Mutations in a minibinder against a VOC family protein

The target was a VOC family protein from Pseudomonadota.

Target sequence: MSAIFHLSFPVRDLEEAVRFYTTVLGGVAGRREDLWADVALFGAQLTLQYVPGDVLDPMPRSRHFGATVPWHDWEKLVESLADFVEPPRIDHRGTELEQAKAIVKDPSGNLIELKAYRDTRAVLGELAQ

Starting binder: QEEDFSPEFREKLMENFRTAYADLEDYLREDGGGLTEAQKEAQKANFFTMFLANARTAYRLWQ

In silico complex, binder last:
């Protein structure tokens, strides 16, 4: 059995966060308690922790999570989202290194990066050669 | 291949879907965070696609 990635992070308002992850991002809600909730998203088990005092402000750019998705899915996702910290952009357009990036924030300021590669072997470095 | 979800899981998943979709409709009715009508339609389409993909992860946890 392969592992399911698990990530836990703080939110300022549990109901607001659950709503964002299960509606805007289409996550599947799991367990729900007074101070935390689970959501299945991007092949992972997310746990939203109601600990507003742990939410960073400002949120460092280096602290983010996200997914690399197929190019068409990336295009559909960014059409449906708002509140971009880094707006949708395409780097190395027209080459084999072409990649798409965007960063949105959740209601607590947690950063979510969405990426796509024209050729997914691009991330394998020398293994791709 | 079709998802091979157990009948019990399918029933719970459908309840989960109905609740989440109702919340999405309420969010979009309540101004949708300033979204345009085109963005609202994109979000509905995206929700369906994402929910199905994420249901596979939920089933792995359920088993």
């Amino acid at each position: 059995m392969s592992a399911i990635f698990h990530l836990s992070f703080p939110v300022r308002d549990l109901e607001e966060a659950v709503r964002f992850y299960t509606t805007v991002l289409g996550g599947v809600a799991g367990r729900r308690e007074d101070l935390w909730a689970d959501v299945a998203l991007f092949g992972a088990q997310l746990t939203l922790q109601y600990v507003p005092g742990d939410v960073l402000d400002p949120m460092p750019r280096s602290r983010h999570f996200g997914a690399t998705v197929p190019w068409h899915d990336w295009e559909k996702l960014v059409e449906s989202l708002a509140d971009f910290v880094e707006p949708p952009r395409i780097d190395h357009r027209g080459t084999e290194l072409e990649q798409a990036k965007a960063i949105v924030k959740d209601p607590s300021g947690n950063l979510i990066e969405l990426k796509a590669y024209r050729d997914t072997r691009a991330v394998l470095g020398e293994l791709a050669q | 291949q079709e998802e091979d979800f157990s009948p019990e899981f399918r029933e719970k998943l459908m309840e989960n879907f109905r609740t989440a979709y109702a919340d999405l409709e309420d969010y979009l009715r309540e101004d949708g965070g300033g979204l345009t009508e085109a963005q609202k339609e994109a979000q509905k389409a995206n929700f369906f696609t994402m929910f199905l993909a994420n249901a596979r992860t939920a089933y792995r946890l359920w088993q």

All structures and effects on binding were computed, and none was tested by experiment.

The first design carried D26Y, in the binder's first helix, where the aspartate only grazed target R19. The predicted direction for binding was downward. The tyrosine found no lasting partner, and binder E30 lost its salt bridge to R19. Removing a negative charge near that arginine may have contributed. The starting binder remained the incumbent.

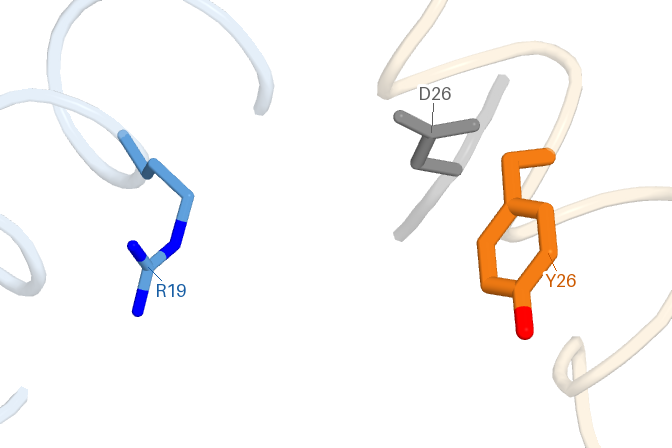
D26Y near target R19, with the old side chain gray, the new one orange and the target blue. Only one of the repeated predictions is pictured each time, with dashes for its possible hydrogen bonds; some don't hold up in repeat predictions, and the text doesn't count them.

Q43E changed a second-helix glutamine that lay against target S80 and hydrogen-bonded to its backbone. The predicted outcome was a loss of affinity, and the mutation was dropped. Glutamate kept the contact but not the hydrogen bond, probably because it cannot donate one to a carbonyl. Binder E30 again lost its bridge to target R19.

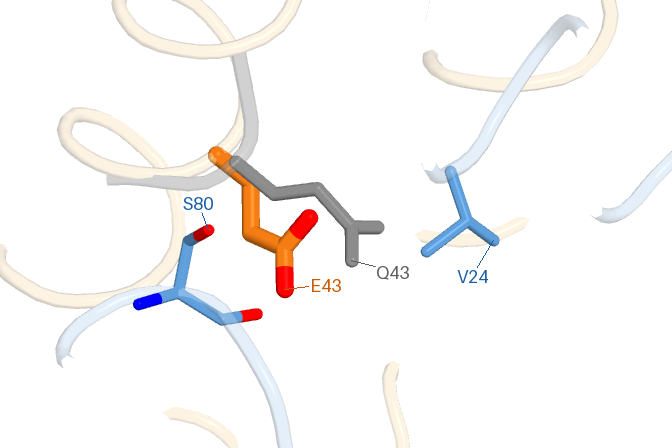
Q43E with target V24 and S80.

L13Q replaced a first-helix leucine at the fringe of target V28. It was expected to make the binder far less potent than the incumbent and was discarded. The complex could not be modeled reliably. So light a contact hardly explains this, though the leucine may also have supported the binder's own fold.

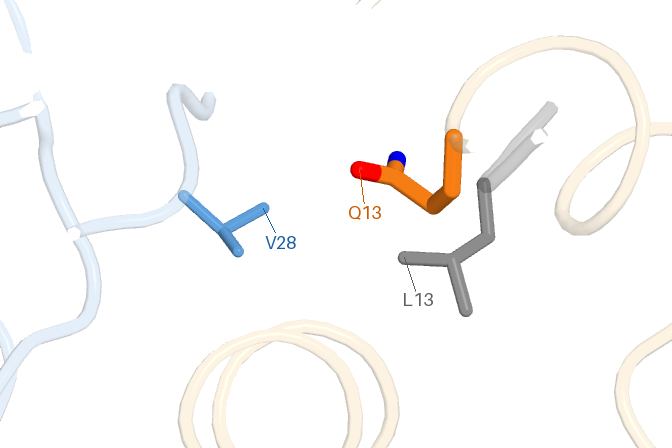
L13Q beside target V28.

The next design combined L35Y, at a loop leucine that brushed target A82, with Q43R, at the glutamine bonded to target S80. The computed verdict was impaired binding, so neither was kept. The tyrosine made no consistent contact, and the arginine rested on S80 without the hydrogen bond. Both substitutions at 43 had lost that bond, suggesting that glutamine's reach and geometry mattered.

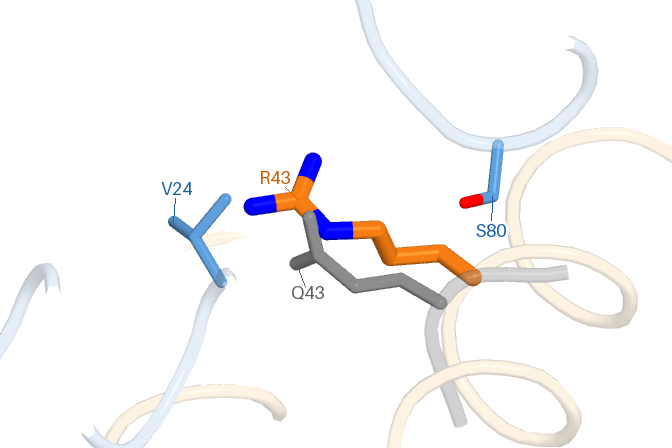
Q43R with target V24 and S80.

D23Q altered a first-helix aspartate at the edge of target R19 and T23, while T57E altered a second-helix threonine seated against target A40 and G43. The pair left the predicted hold much looser and was rejected. No dependable binding geometry emerged. A longer, charged residue may have fitted poorly against alanine and glycine, but lost charge near R19 was also a possible cause.

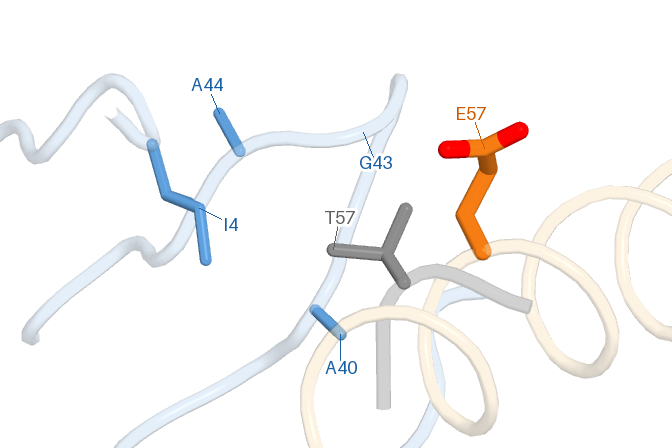
T57E with target I4, A40, G43 and A44.

L13R put arginine in place of the leucine bordering target V28. It greatly weakened predicted binding and was set aside. As with glutamine, the binder's placement became uncertain, which suggested that this position needed a hydrophobic side chain.

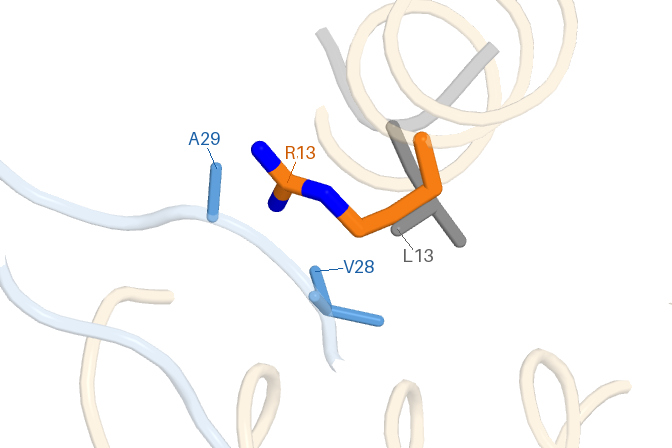
L13R with target V28 and A29.

D23E lengthened the acid that skimmed target R19 and T23, and M50R replaced a second-helix methionine lying against target G26, F42 and L77. Predicted binding moved upward, and this design became the incumbent. E23 formed a salt bridge with R19, presumably through its extra reach. R50 hydrogen-bonded to the backbone of target T23 and V24 and lay along L25 and G26. Arginine suits exposed carbonyls at the end of a helix, although the gain could not be assigned to either mutation alone.

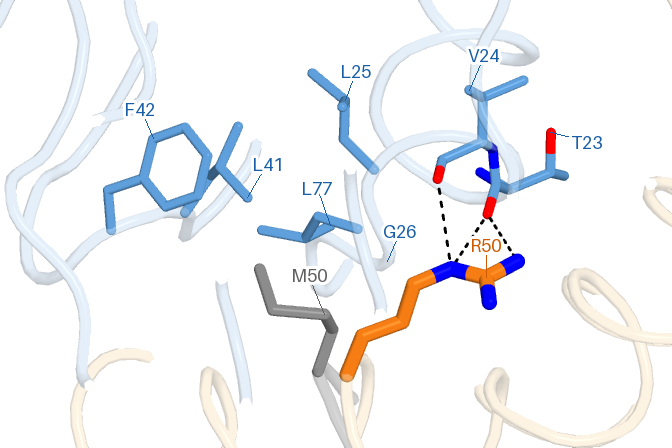
M50R with target T23, V24, L25, G26, L41, F42 and L77.

N16L changed a first-helix asparagine bonded to the backbone of target A29, and F51T changed a second-helix phenylalanine resting on target V28. A large loss of affinity was predicted, and the incumbent stood. Both new residues made only glancing contact. Leucine cannot supply the hydrogen bond and threonine offers much less hydrophobic surface, so either could have loosened this patch.

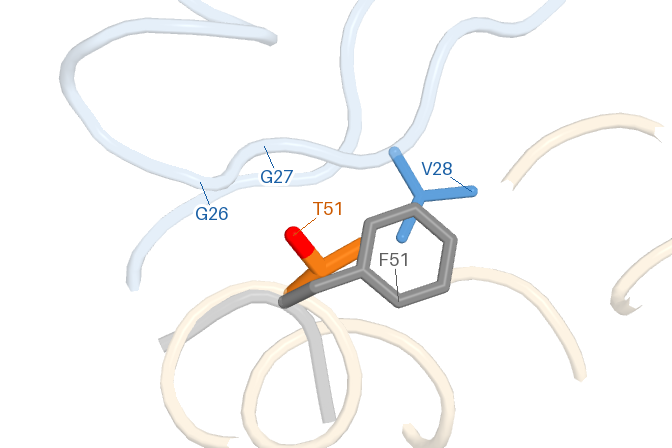
F51T with target G26, G27 and V28.

E23G removed the side chain bridging to target R19, while R50M restored methionine in place of the arginine bonded to target T23 and V24. The modeled binder was far less potent, and both mutations were discarded. Methionine returned to target F42 and L77, but the salt bridge and backbone bonds were gone. Hydrophobic contact apparently did not make up for them, and glycine may also have destabilized the first helix.

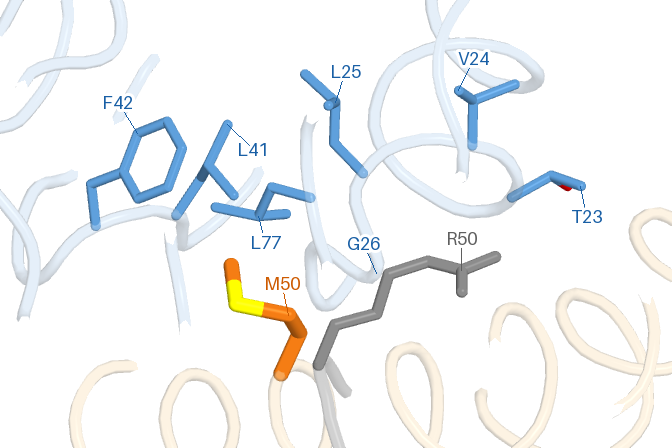
R50M with target T23, V24, L25, G26, L41, F42 and L77.

N54S and A58K both fell in the second helix. The asparagine had hydrogen-bonded to the backbone of target G26 and F42 while touching G27, A40 and L41, and the alanine had sat against target V28. The prediction was severe impairment, so the incumbent stayed. The binder could not be placed with any certainty. Serine was probably too short to span both backbone groups, and lysine may have crowded V28, but the two effects were not separated.

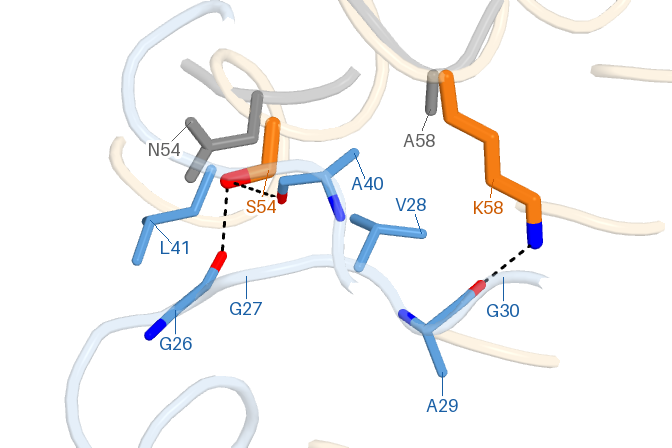
N54S and A58K with target G26, G27, V28, A29, G30, A40 and L41.

N16Q extended the amide bonded to target A29, and L35Y enlarged the loop leucine, which by then lay against target L81 and A82. The predicted hold was tighter, making this the new incumbent. Q16 kept the backbone bond and added contact with target V28 and A29, while Y35 covered the same residues as the leucine. The extra contact plausibly helped, though neither mutation was tested alone. L35Y had earlier appeared in a losing design, so its value may have depended on the accompanying residues.

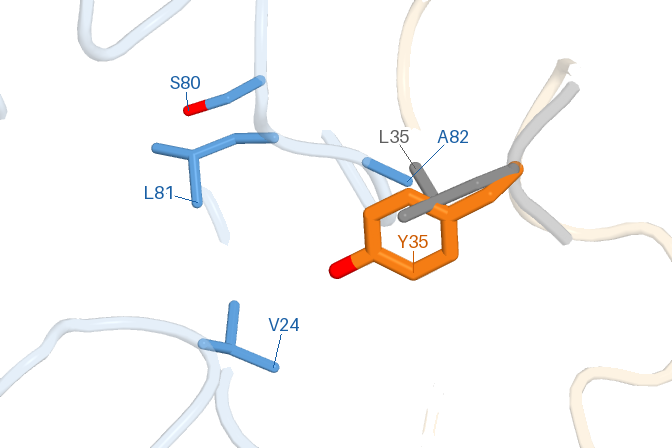
L35Y with target V24, S80, L81 and A82.

L24N made polar a first-helix leucine that leaned on target T23, and Y35L reverted the tyrosine covering target L81 and A82. Together they sharply weakened modeled binding and were not retained. N24 gained a hydrogen bond to the T23 backbone, but L35 had no steady partner. Binder Q39 lost its bond to the target L81 backbone, and binder E30 its bridge to target R19. The new bond seemed a poor exchange for these losses.

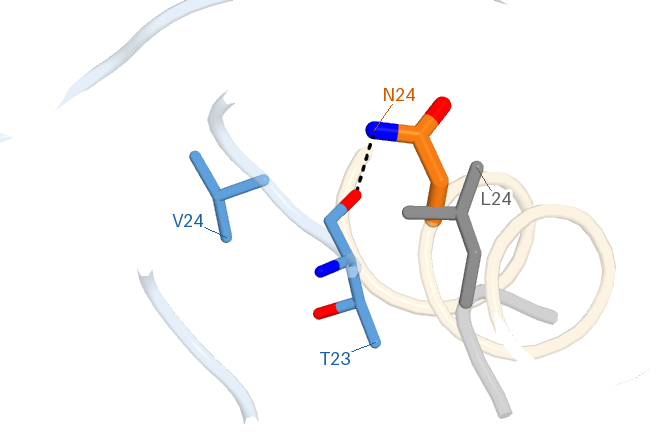
L24N with target T23 and V24.

G34P replaced a loop glycine that just reached target A82. The computed trend in binding was downward, leaving the incumbent in place. Proline added contact with target A82 and D83, but binder Q43 and R50 lost backbone hydrogen bonds to target V24 and T23, respectively. A stiffer loop may have shifted the second helix.

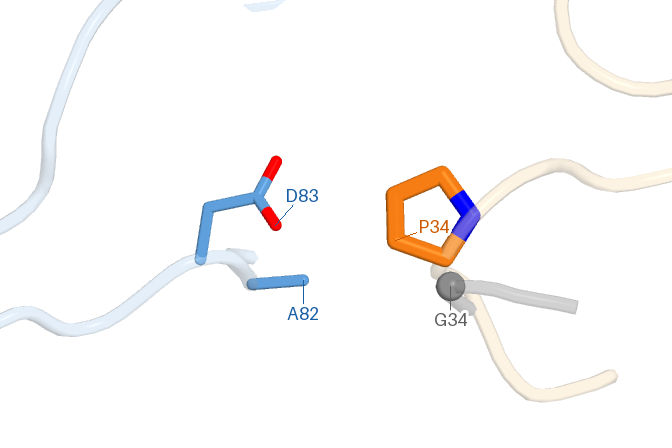
G34P with target A82 and D83.

A20S added a hydroxyl to a first-helix alanine in faint contact with target T22 and T23. A gain of affinity was predicted, and the design took over as incumbent. Serine touched those residues just as lightly, and binder N54 lost contact with target G27, so the contacts did not explain the gain.

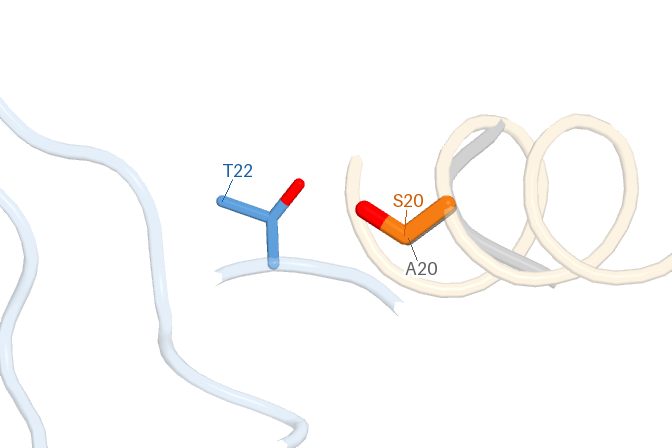
A20S beside target T22.

E30R reversed the charge of the glutamate paired with target R19, and A42Q enlarged a second-helix alanine nestled against target E79 and S80. The binder was expected to be less potent, and neither mutation was adopted. R30 made no stable contact, Q42 only skimmed its neighbors, and binder E23 and Y27 lost packing against R19. Repulsion between the arginines was a likely contributor, and glutamine may have been too bulky for the alanine's place.

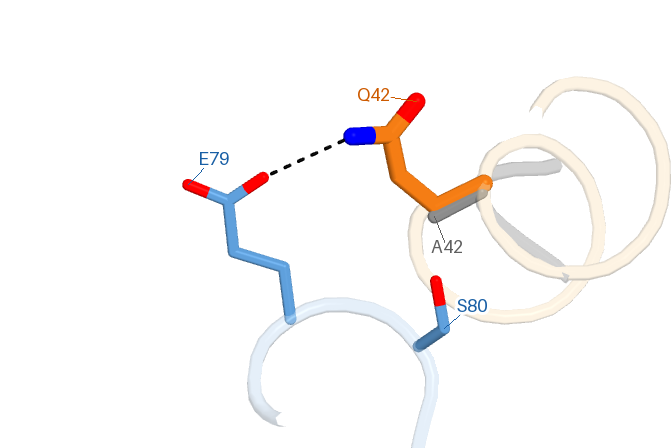
A42Q with target E79 and S80.

E30S removed the same acid from target R19, while Q39A removed a second-helix amide bonded to the backbone of target L81. The modeled verdict was major impairment, and the incumbent was retained. No trustworthy complex was obtained. Giving up two polar anchors at once was the probable cause, with the share of each unknown.

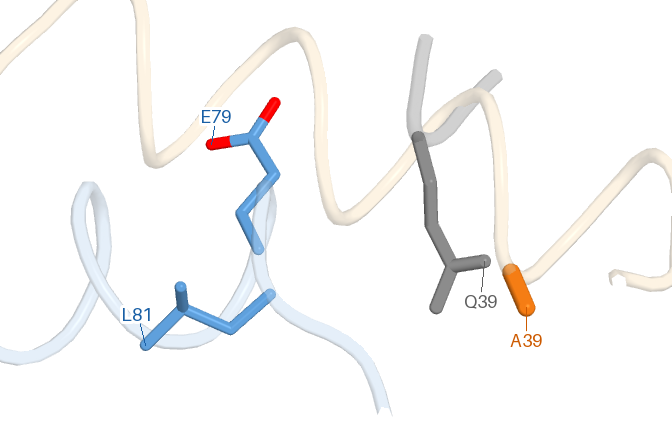
Q39A, laid onto the earlier design's pose, with target E79 and L81.

The best design carried N16Q, A20S, D23E, L35Y and M50R. It had a confidently modeled interface and was predicted to bind far better than the starting binder.

Final binder: QEEDFSPEFREKLMEQFRTSYAELEDYLREDGGGYTEAQKEAQKANFFTRFLANARTAYRLWQ

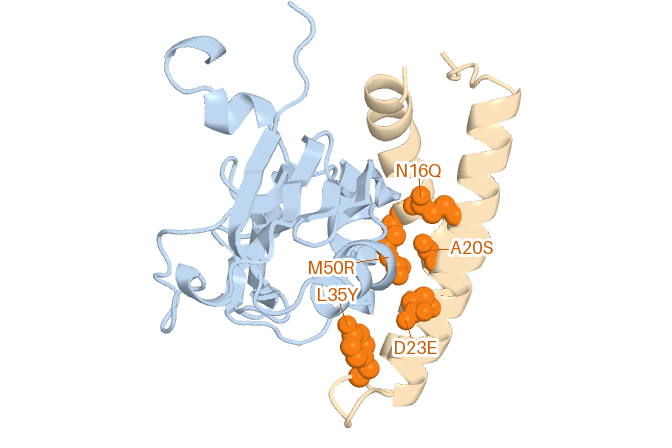
The final complex, with the target pale blue, the binder pale orange and the side chains that differ from the start as orange spheres.

For this target, the predictions favored hydrogen bonds from binder side chains to exposed backbone: Q16 to target A29, Q39 to L81, Q43 to V24 and S80, R50 to T23 and V24, and N54 to G26 and F42. They also favored glutamates at binder positions 23 and 30, facing target R19. Hydrophobic binder residues were preferred around target V28 (L13 and F51) and against target T23 (L24), with tyrosine at 35 over target L81 and A82. Small side chains appeared to suit binder positions 20, 42, 57 and 58. Much of this evidence came from paired mutations, and binder R60 and L61, which contacted the target's N-terminal region, were never varied.

The predictions argued against polar residues at binder position 13, charged replacements for Q43, proline at 34, removal of acids near target R19, and bulky charged residues at 57 or 58. An added contact was not enough to improve predicted binding when established hydrogen bonds or salt bridges were lost with it.